The target was the bacterial small ribosomal subunit protein uS9.

Target sequence: MSNVTAVGRRKNATARVILSKGKGQITVNGQAIDRYFDRDVSVMIAMQPLELTETTSQFDIAARCDGGGKSGQAGALRHGIARALNAMDAESYRSALKSAGLLTRDSRMVERKKYGQPGARKRYQFSKR

Starting binder sequence: MSEEEKEEINEKLDGIHIVLFTMLDILEARVKAGEGDQEELKEMIRIVKSLTRIVHRMQRALD

All structures and binding outcomes here were computer predictions, not measurements.

## Candidate 1

The binder received serine in place of Thr22, threonine in place of His56 and glutamate in place of Asp63. Predicted verdict: a large gain over the starting design, making this the reference.

Thr56 kept histidine's packing against target Asn12 and hydrogen bond to target Thr14, but lost the Ala13 contact and Asn12 backbone bond. Position 22 still grazed target Arg16, and position 63 still paired with target Arg105. Binder Arg53 gained a salt bridge to target Asp66, and binder Arg60 packed against target Lys11. The smaller threonine may have let the second helix settle closer, though no substitution could be credited alone.

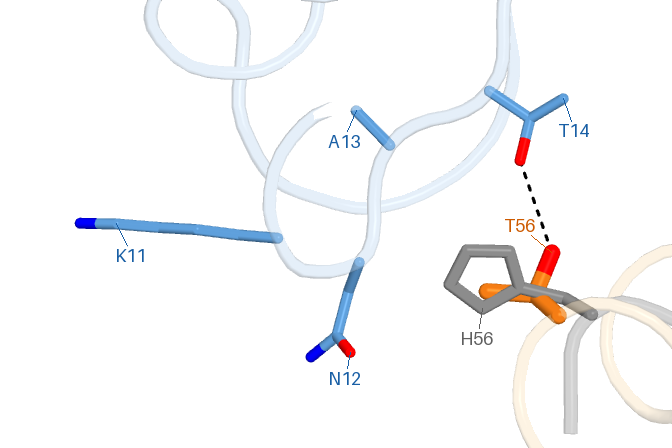
Threonine in place of His56 near target Asn12 and Thr14, with the old side chain gray, the new one orange and target residues blue. Throughout, dashed lines are the polar contacts of just the one model drawn; the text goes by what most predictions agree on, which may be fewer bonds.

## Candidate 2

When glutamate in place of Asp25, isoleucine in place of Glu28 and isoleucine in place of Gln59 were introduced, predicted binding weakened sharply.

No reliable pose emerged. In the reference, both acids formed salt bridges with target Arg64, Asp25 also reached target Arg16, and Gln59 lay against target Arg9. Lengthening one acid and removing the other may have disrupted that charge pairing.

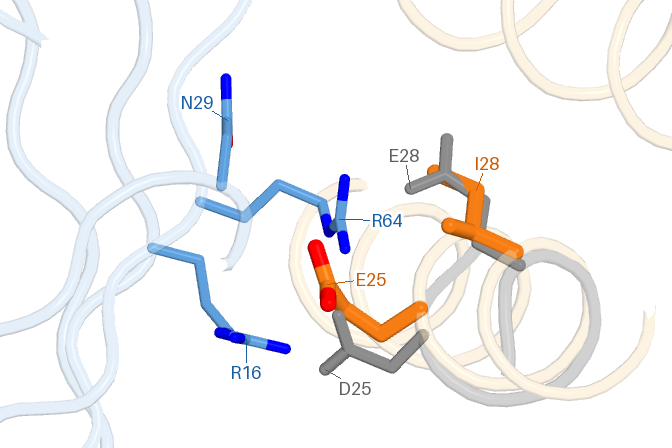
Glutamate in place of Asp25 and isoleucine in place of Glu28, overlaid on the reference pose near target Arg16 and Arg64.

## Candidate 3

Versus the reference, a binder with glutamate in place of Asn10, leucine in place of Asp14 and lysine in place of Thr52 was predicted to bind far worse.

Its placement was uncertain. Asn10 and Thr52 had made only glancing contacts, but Asp14 had packed against target Val7 and paired with target Arg9 and Arg83. Leucine cannot form salt bridges, making it a plausible culprit.

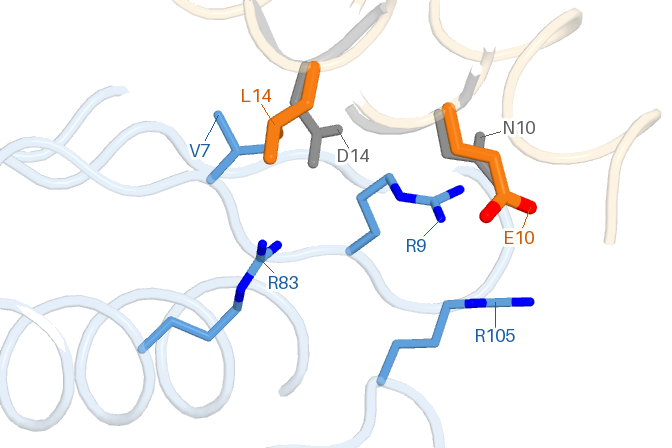
Leucine in place of Asp14 and glutamate in place of Asn10, overlaid on the reference pose near target Arg9 and Arg83.

## Candidate 4

Arginine in place of Asn10 was tested with glutamate in place of Arg60. Predicted verdict: a large loss.

The binder found no dependable position. Arg60 had hydrogen-bonded to target Asn12 and the Lys11 backbone. Losing those bonds may have mattered, as may putting a positive charge at position 10, close to target Arg9.

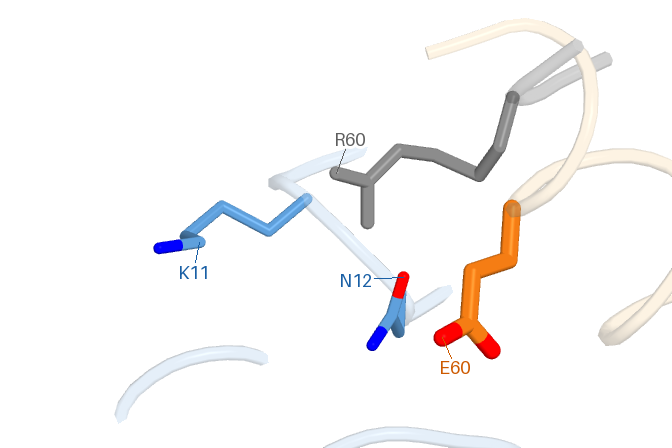
Glutamate in place of Arg60, near target Lys11 and Asn12.

## Candidate 5

With aspartate in place of Glu28, aspartate in place of Arg53 and serine in place of Arg60, predicted binding fell steeply.

Asp28 preserved the salt bridge to target Arg64. Ser60 still hydrogen-bonded to target Asn12 but no longer reached Lys11. Asp53 replaced a salt bridge to target Asp66 with a marginal contact between like charges, a likely source of harm.

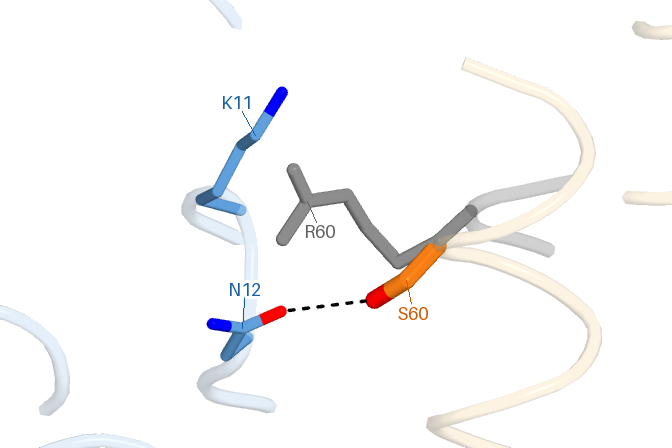
Serine in place of Arg60, near target Lys11 and Asn12.

## Candidate 6

Against the reference, serine in place of Ala33 with valine in place of Thr52 was predicted to bind better. Both were carried forward.

Position 33 had no steady target contact before or after. Val52 packed against target Asp66, which Thr52 had only brushed. Exchanging a hydroxyl for a methyl probably improved that fit, though valine was not tested alone.

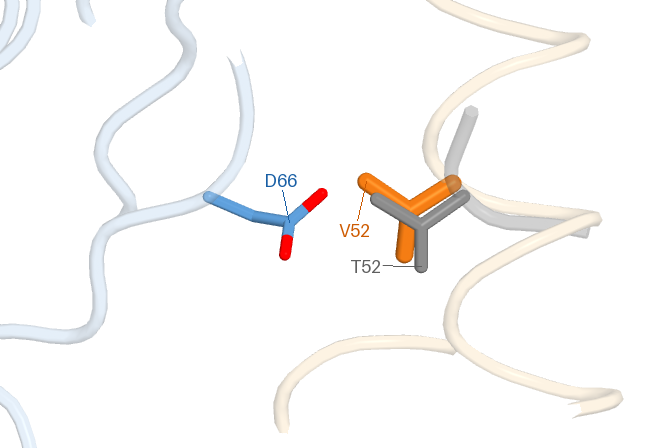
Valine in place of Thr52, beside target Asp66.

## Candidate 7

This candidate combined glutamate in place of Asn10, leucine in place of Phe21 and glutamate in place of Asp25. Predicted verdict: a large loss.

No convincing complex formed. Phe21 had covered target Thr14, Arg16, Arg64 and Asp66, while Asp25 paired with both arginines. Shrinking the ring and lengthening the acid may have unsettled this shared patch.

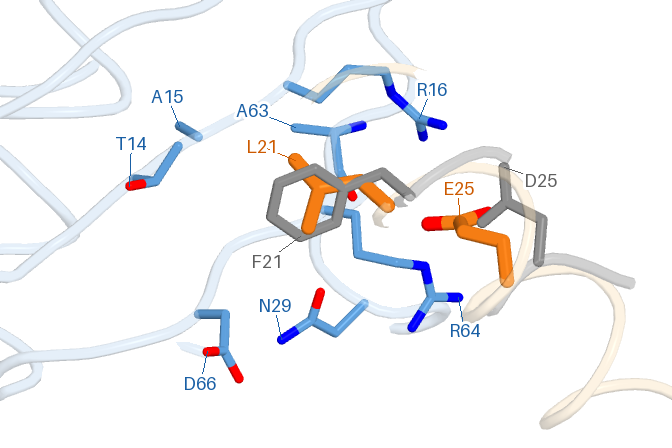
Leucine in place of Phe21 and glutamate in place of Asp25, overlaid on the reference pose near target Arg16 and Arg64.

## Candidate 8

Once isoleucine in place of Leu24, alanine in place of Val52 and methionine in place of Gln59 were introduced, binding was expected to be much weaker.

The pose was unresolved. Leu24 had skimmed target Arg64, Val52 had packed against target Asp66, and Gln59 against target Arg9. Alanine may have been too small, but the effects could not be separated.

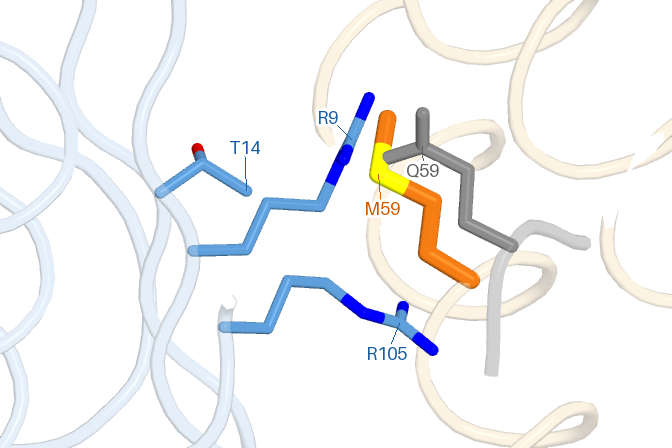
Methionine in place of Gln59, near target Arg9 and Arg105.

## Candidate 9

Compared with the reference, leucine in place of Phe21 with isoleucine in place of Gln59 was predicted to bind worse.

Ile59 still packed against target Arg9. Leu21 retained target Thr14, Arg16 and Arg64 but lost Asp66, as did binder Val52. Binder Arg60 also lost its backbone bond to target Lys11. New contacts with target Arg9 and Arg16 did not compensate, suggesting that the broad ring filled its site better.

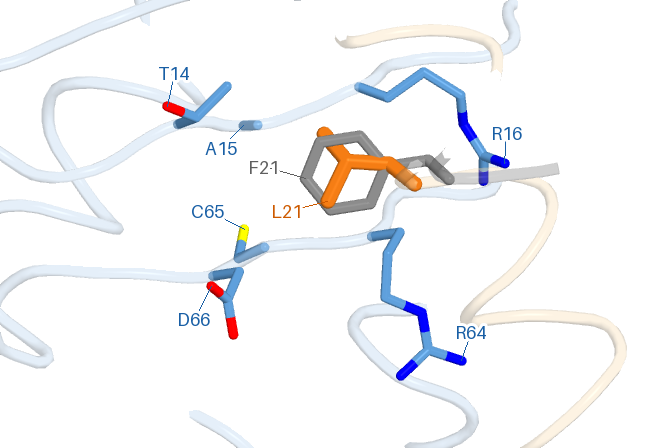
Leucine in place of Phe21, among target Thr14, Arg16, Arg64 and Asp66.

## Candidate 10

Isoleucine in place of Arg60 was tested alone. Predicted verdict: a gain, and a new reference.

Ile60 gave up arginine's hydrogen bonds to target Lys11 and Asn12 and simply packed against Asn12. Target Arg105 left binder Glu63, forming salt bridges with binder Glu7 and Asp14 and packing against binder Asn10. Compact packing and less positive charge beside a basic loop probably outweighed the lost bonds.

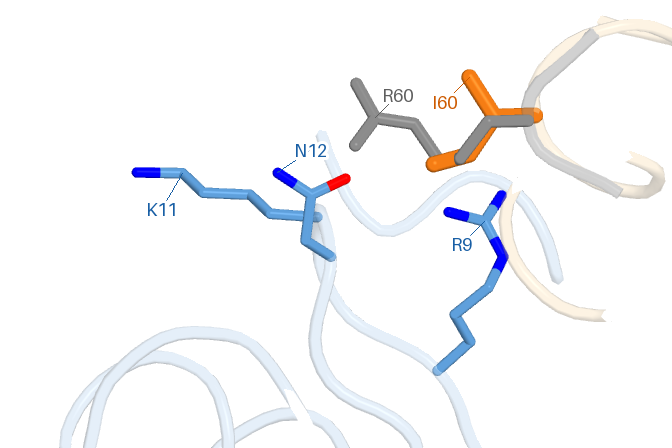
Isoleucine in place of Arg60, near target Lys11 and Asn12.

## Candidate 11

When glutamine in place of Asn10, glutamine in place of Lys32 and glutamate in place of Gln59 were introduced, predicted binding dropped greatly.

Position 32 remained without steady contact. Glu59 turned a faint contact with target Arg9 into a salt bridge, but Gln10 lost asparagine's packing against target Arg105. That arginine also left binder Glu7 and Asp14 for Glu63. The new bridge may have come at the expense of a better network.

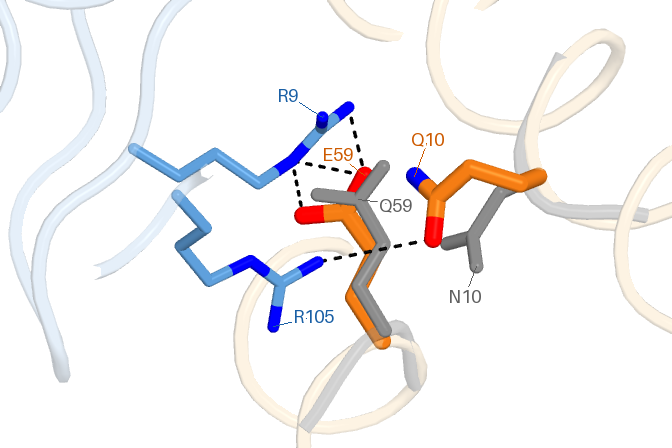
Glutamate in place of Gln59 and glutamine in place of Asn10, near target Arg9 and Arg105.

## Candidate 12

Relative to the reference, arginine in place of Phe21 was predicted to bind far worse.

This substitution alone left no trustworthy pose. The phenyl ring had rested against target Arg16 and Arg64, so arginine probably both spoiled the packing and introduced repulsion.

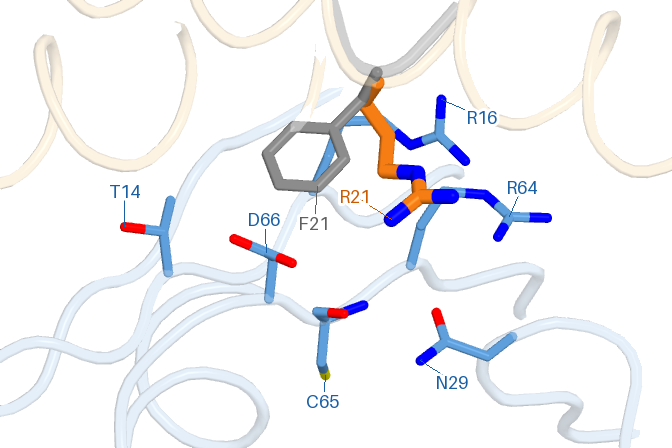
Arginine in place of Phe21, overlaid on the reference pose near target Arg16, Arg64 and Asp66.

## Candidate 13

The binder took tyrosine in place of Asn10, tyrosine in place of Phe21 and lysine in place of Ile60. Predicted verdict: a large loss.

It could not be placed reliably. Lys60 restored positive charge where isoleucine had packed against target Asn12, Tyr21 added a hydroxyl at a closely packed site, and Tyr10 added bulk beside target Arg105. Any could have contributed.

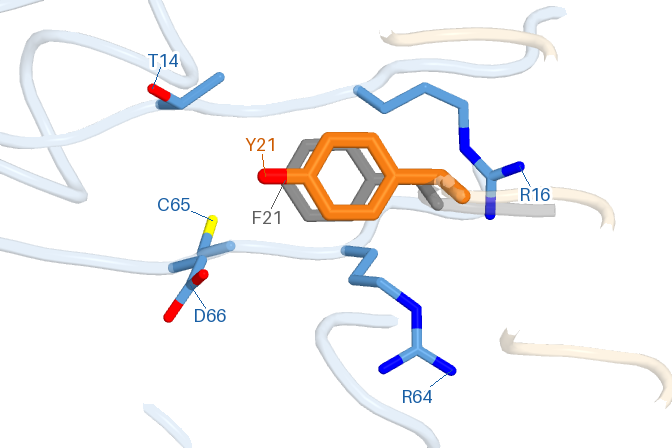
Tyrosine in place of Phe21, near target Thr14, Arg16, Arg64 and Asp66.

## Candidate 14

With methionine in place of Leu24 and isoleucine in place of Val52, predicted binding stayed about the same. Neither was kept.

Ile52 packed against target Asp66, which valine only grazed in this reference. Met24 loosened leucine's contact with target Arg64, and binder Asn10 and Asp14 lost target Arg105. These shifts may have cancelled out.

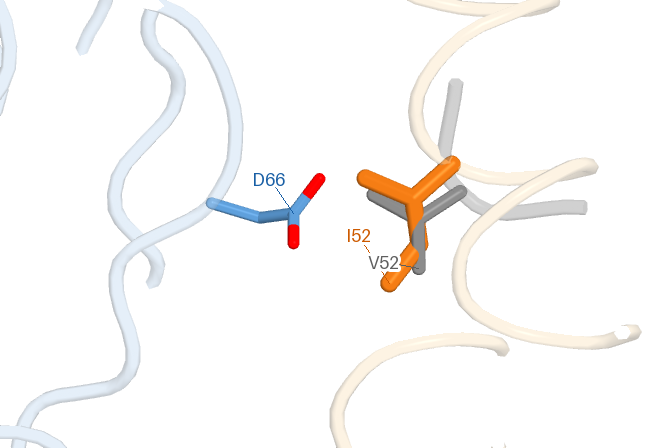
Isoleucine in place of Val52, beside target Asp66.

## Candidate 15

Versus the reference, tyrosine in place of Asn10 was predicted to bind worse.

Tyr10 maintained the packing against target Arg105 and added a hydrogen bond to target Arg9, but binder Asp14 lost its Arg105 salt bridge. The bulky ring may have disturbed that pairing.

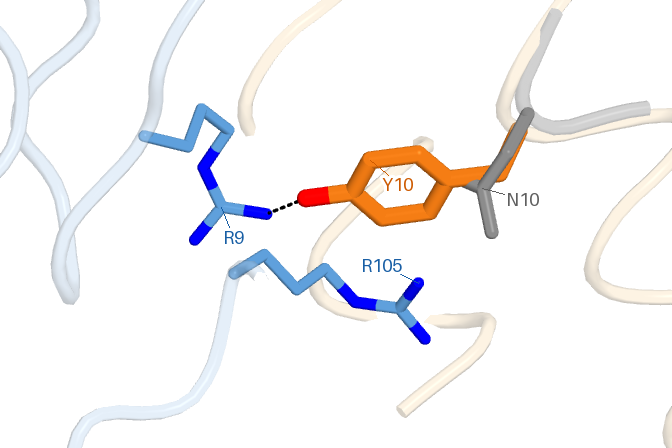
Tyrosine in place of Asn10, near target Arg9 and Arg105.

## Candidate 16

Serine in place of Asn10, leucine in place of Thr56 and glycine in place of Gln59 were tested together. Predicted verdict: a loss.

Leu56 still packed against target Arg9 and Asn12 but lacked threonine's hydroxyl for bonding to target Thr14. Gly59 made no steady contact, and binder Ile60 left Asn12. Binder Glu7, Ser10 and Asp14 all lost target Arg105, although Asp14 gained Arg9. The cost was probably shared.

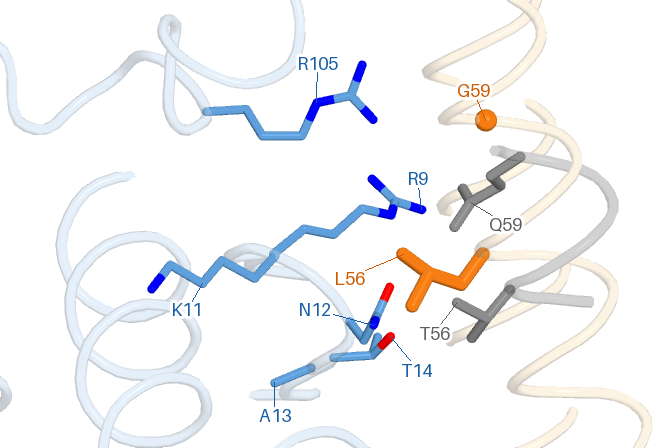
Leucine in place of Thr56 and glycine in place of Gln59, near target Arg9, Asn12 and Thr14.

## Candidate 17

When tyrosine in place of Asp14 and serine in place of Thr56 were introduced, predicted binding weakened severely.

No stable placement was found. Tyrosine removed the charge that had paired with target Arg83 and Arg105. Serine kept a hydroxyl but lacked threonine's methyl, which may have helped it pack against target Arg9 and Asn12.

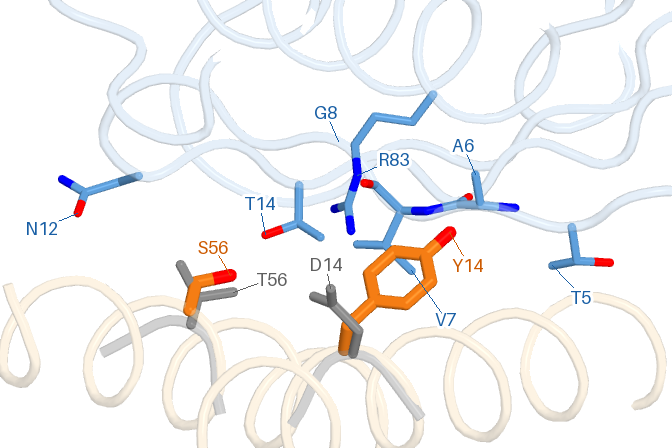
Tyrosine in place of Asp14 and serine in place of Thr56, overlaid on the reference pose near target Val7, Thr14 and Arg83.

## Candidate 18

Against the reference, lysine in place of Arg53 was predicted to bind far worse.

Lysine preserved the salt bridge to target Asp66, and the only contact lost was between binder His17 and target Val7. The contacts did not explain so large a drop.

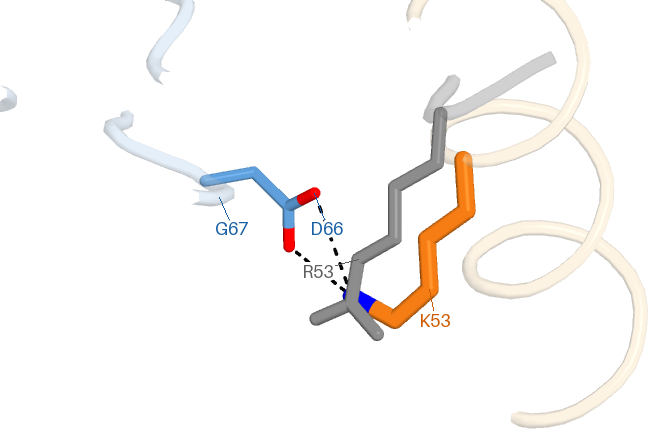
Lysine in place of Arg53, near target Asp66 and Gly67.

## The resulting design

Candidate 10 was the best overall, with a confidently modelled interface and far better predicted binding than the start. It carried Ser22, Ser33, Val52, Thr56, Ile60 and Glu63.

Final binder sequence: MSEEEKEEINEKLDGIHIVLFSMLDILEARVKSGEGDQEELKEMIRIVKSLVRIVTRMQIALE

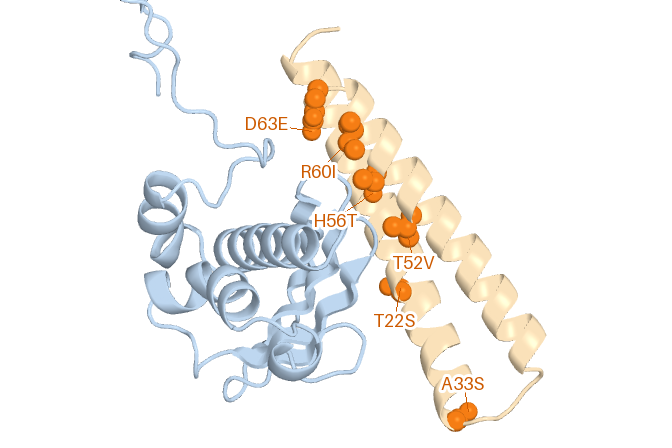
The final complex, with the target pale blue, the binder pale orange and substituted side chains as orange spheres.

On the binder's first helix, the predictions favored Phe21 against target Thr14, Arg16, Arg64 and Asp66, supported by packing from binder His17, Ile18 and Leu24. Acids suited the arginine-rich surface: binder Asp14 met Arg83 and Arg105, Glu7 met Arg105, and Asp25 met Arg16 and Arg64. Asparagine at position 10 fared better than tyrosine.

On the second helix, they favored arginine at 53 and a branched hydrophobic residue at 52, both by target Asp66, threonine at 56 for target Thr14, and isoleucine at 60 against target Asn12. Binder Glu63, just beyond, paired with target Arg9.

The clearest choices to avoid were arginine at 21 or 60, lysine at 53 and tyrosine at 10. Replacing Asp14 or lengthening Asp25 also looked unfavorable, though both were tested only alongside other substitutions.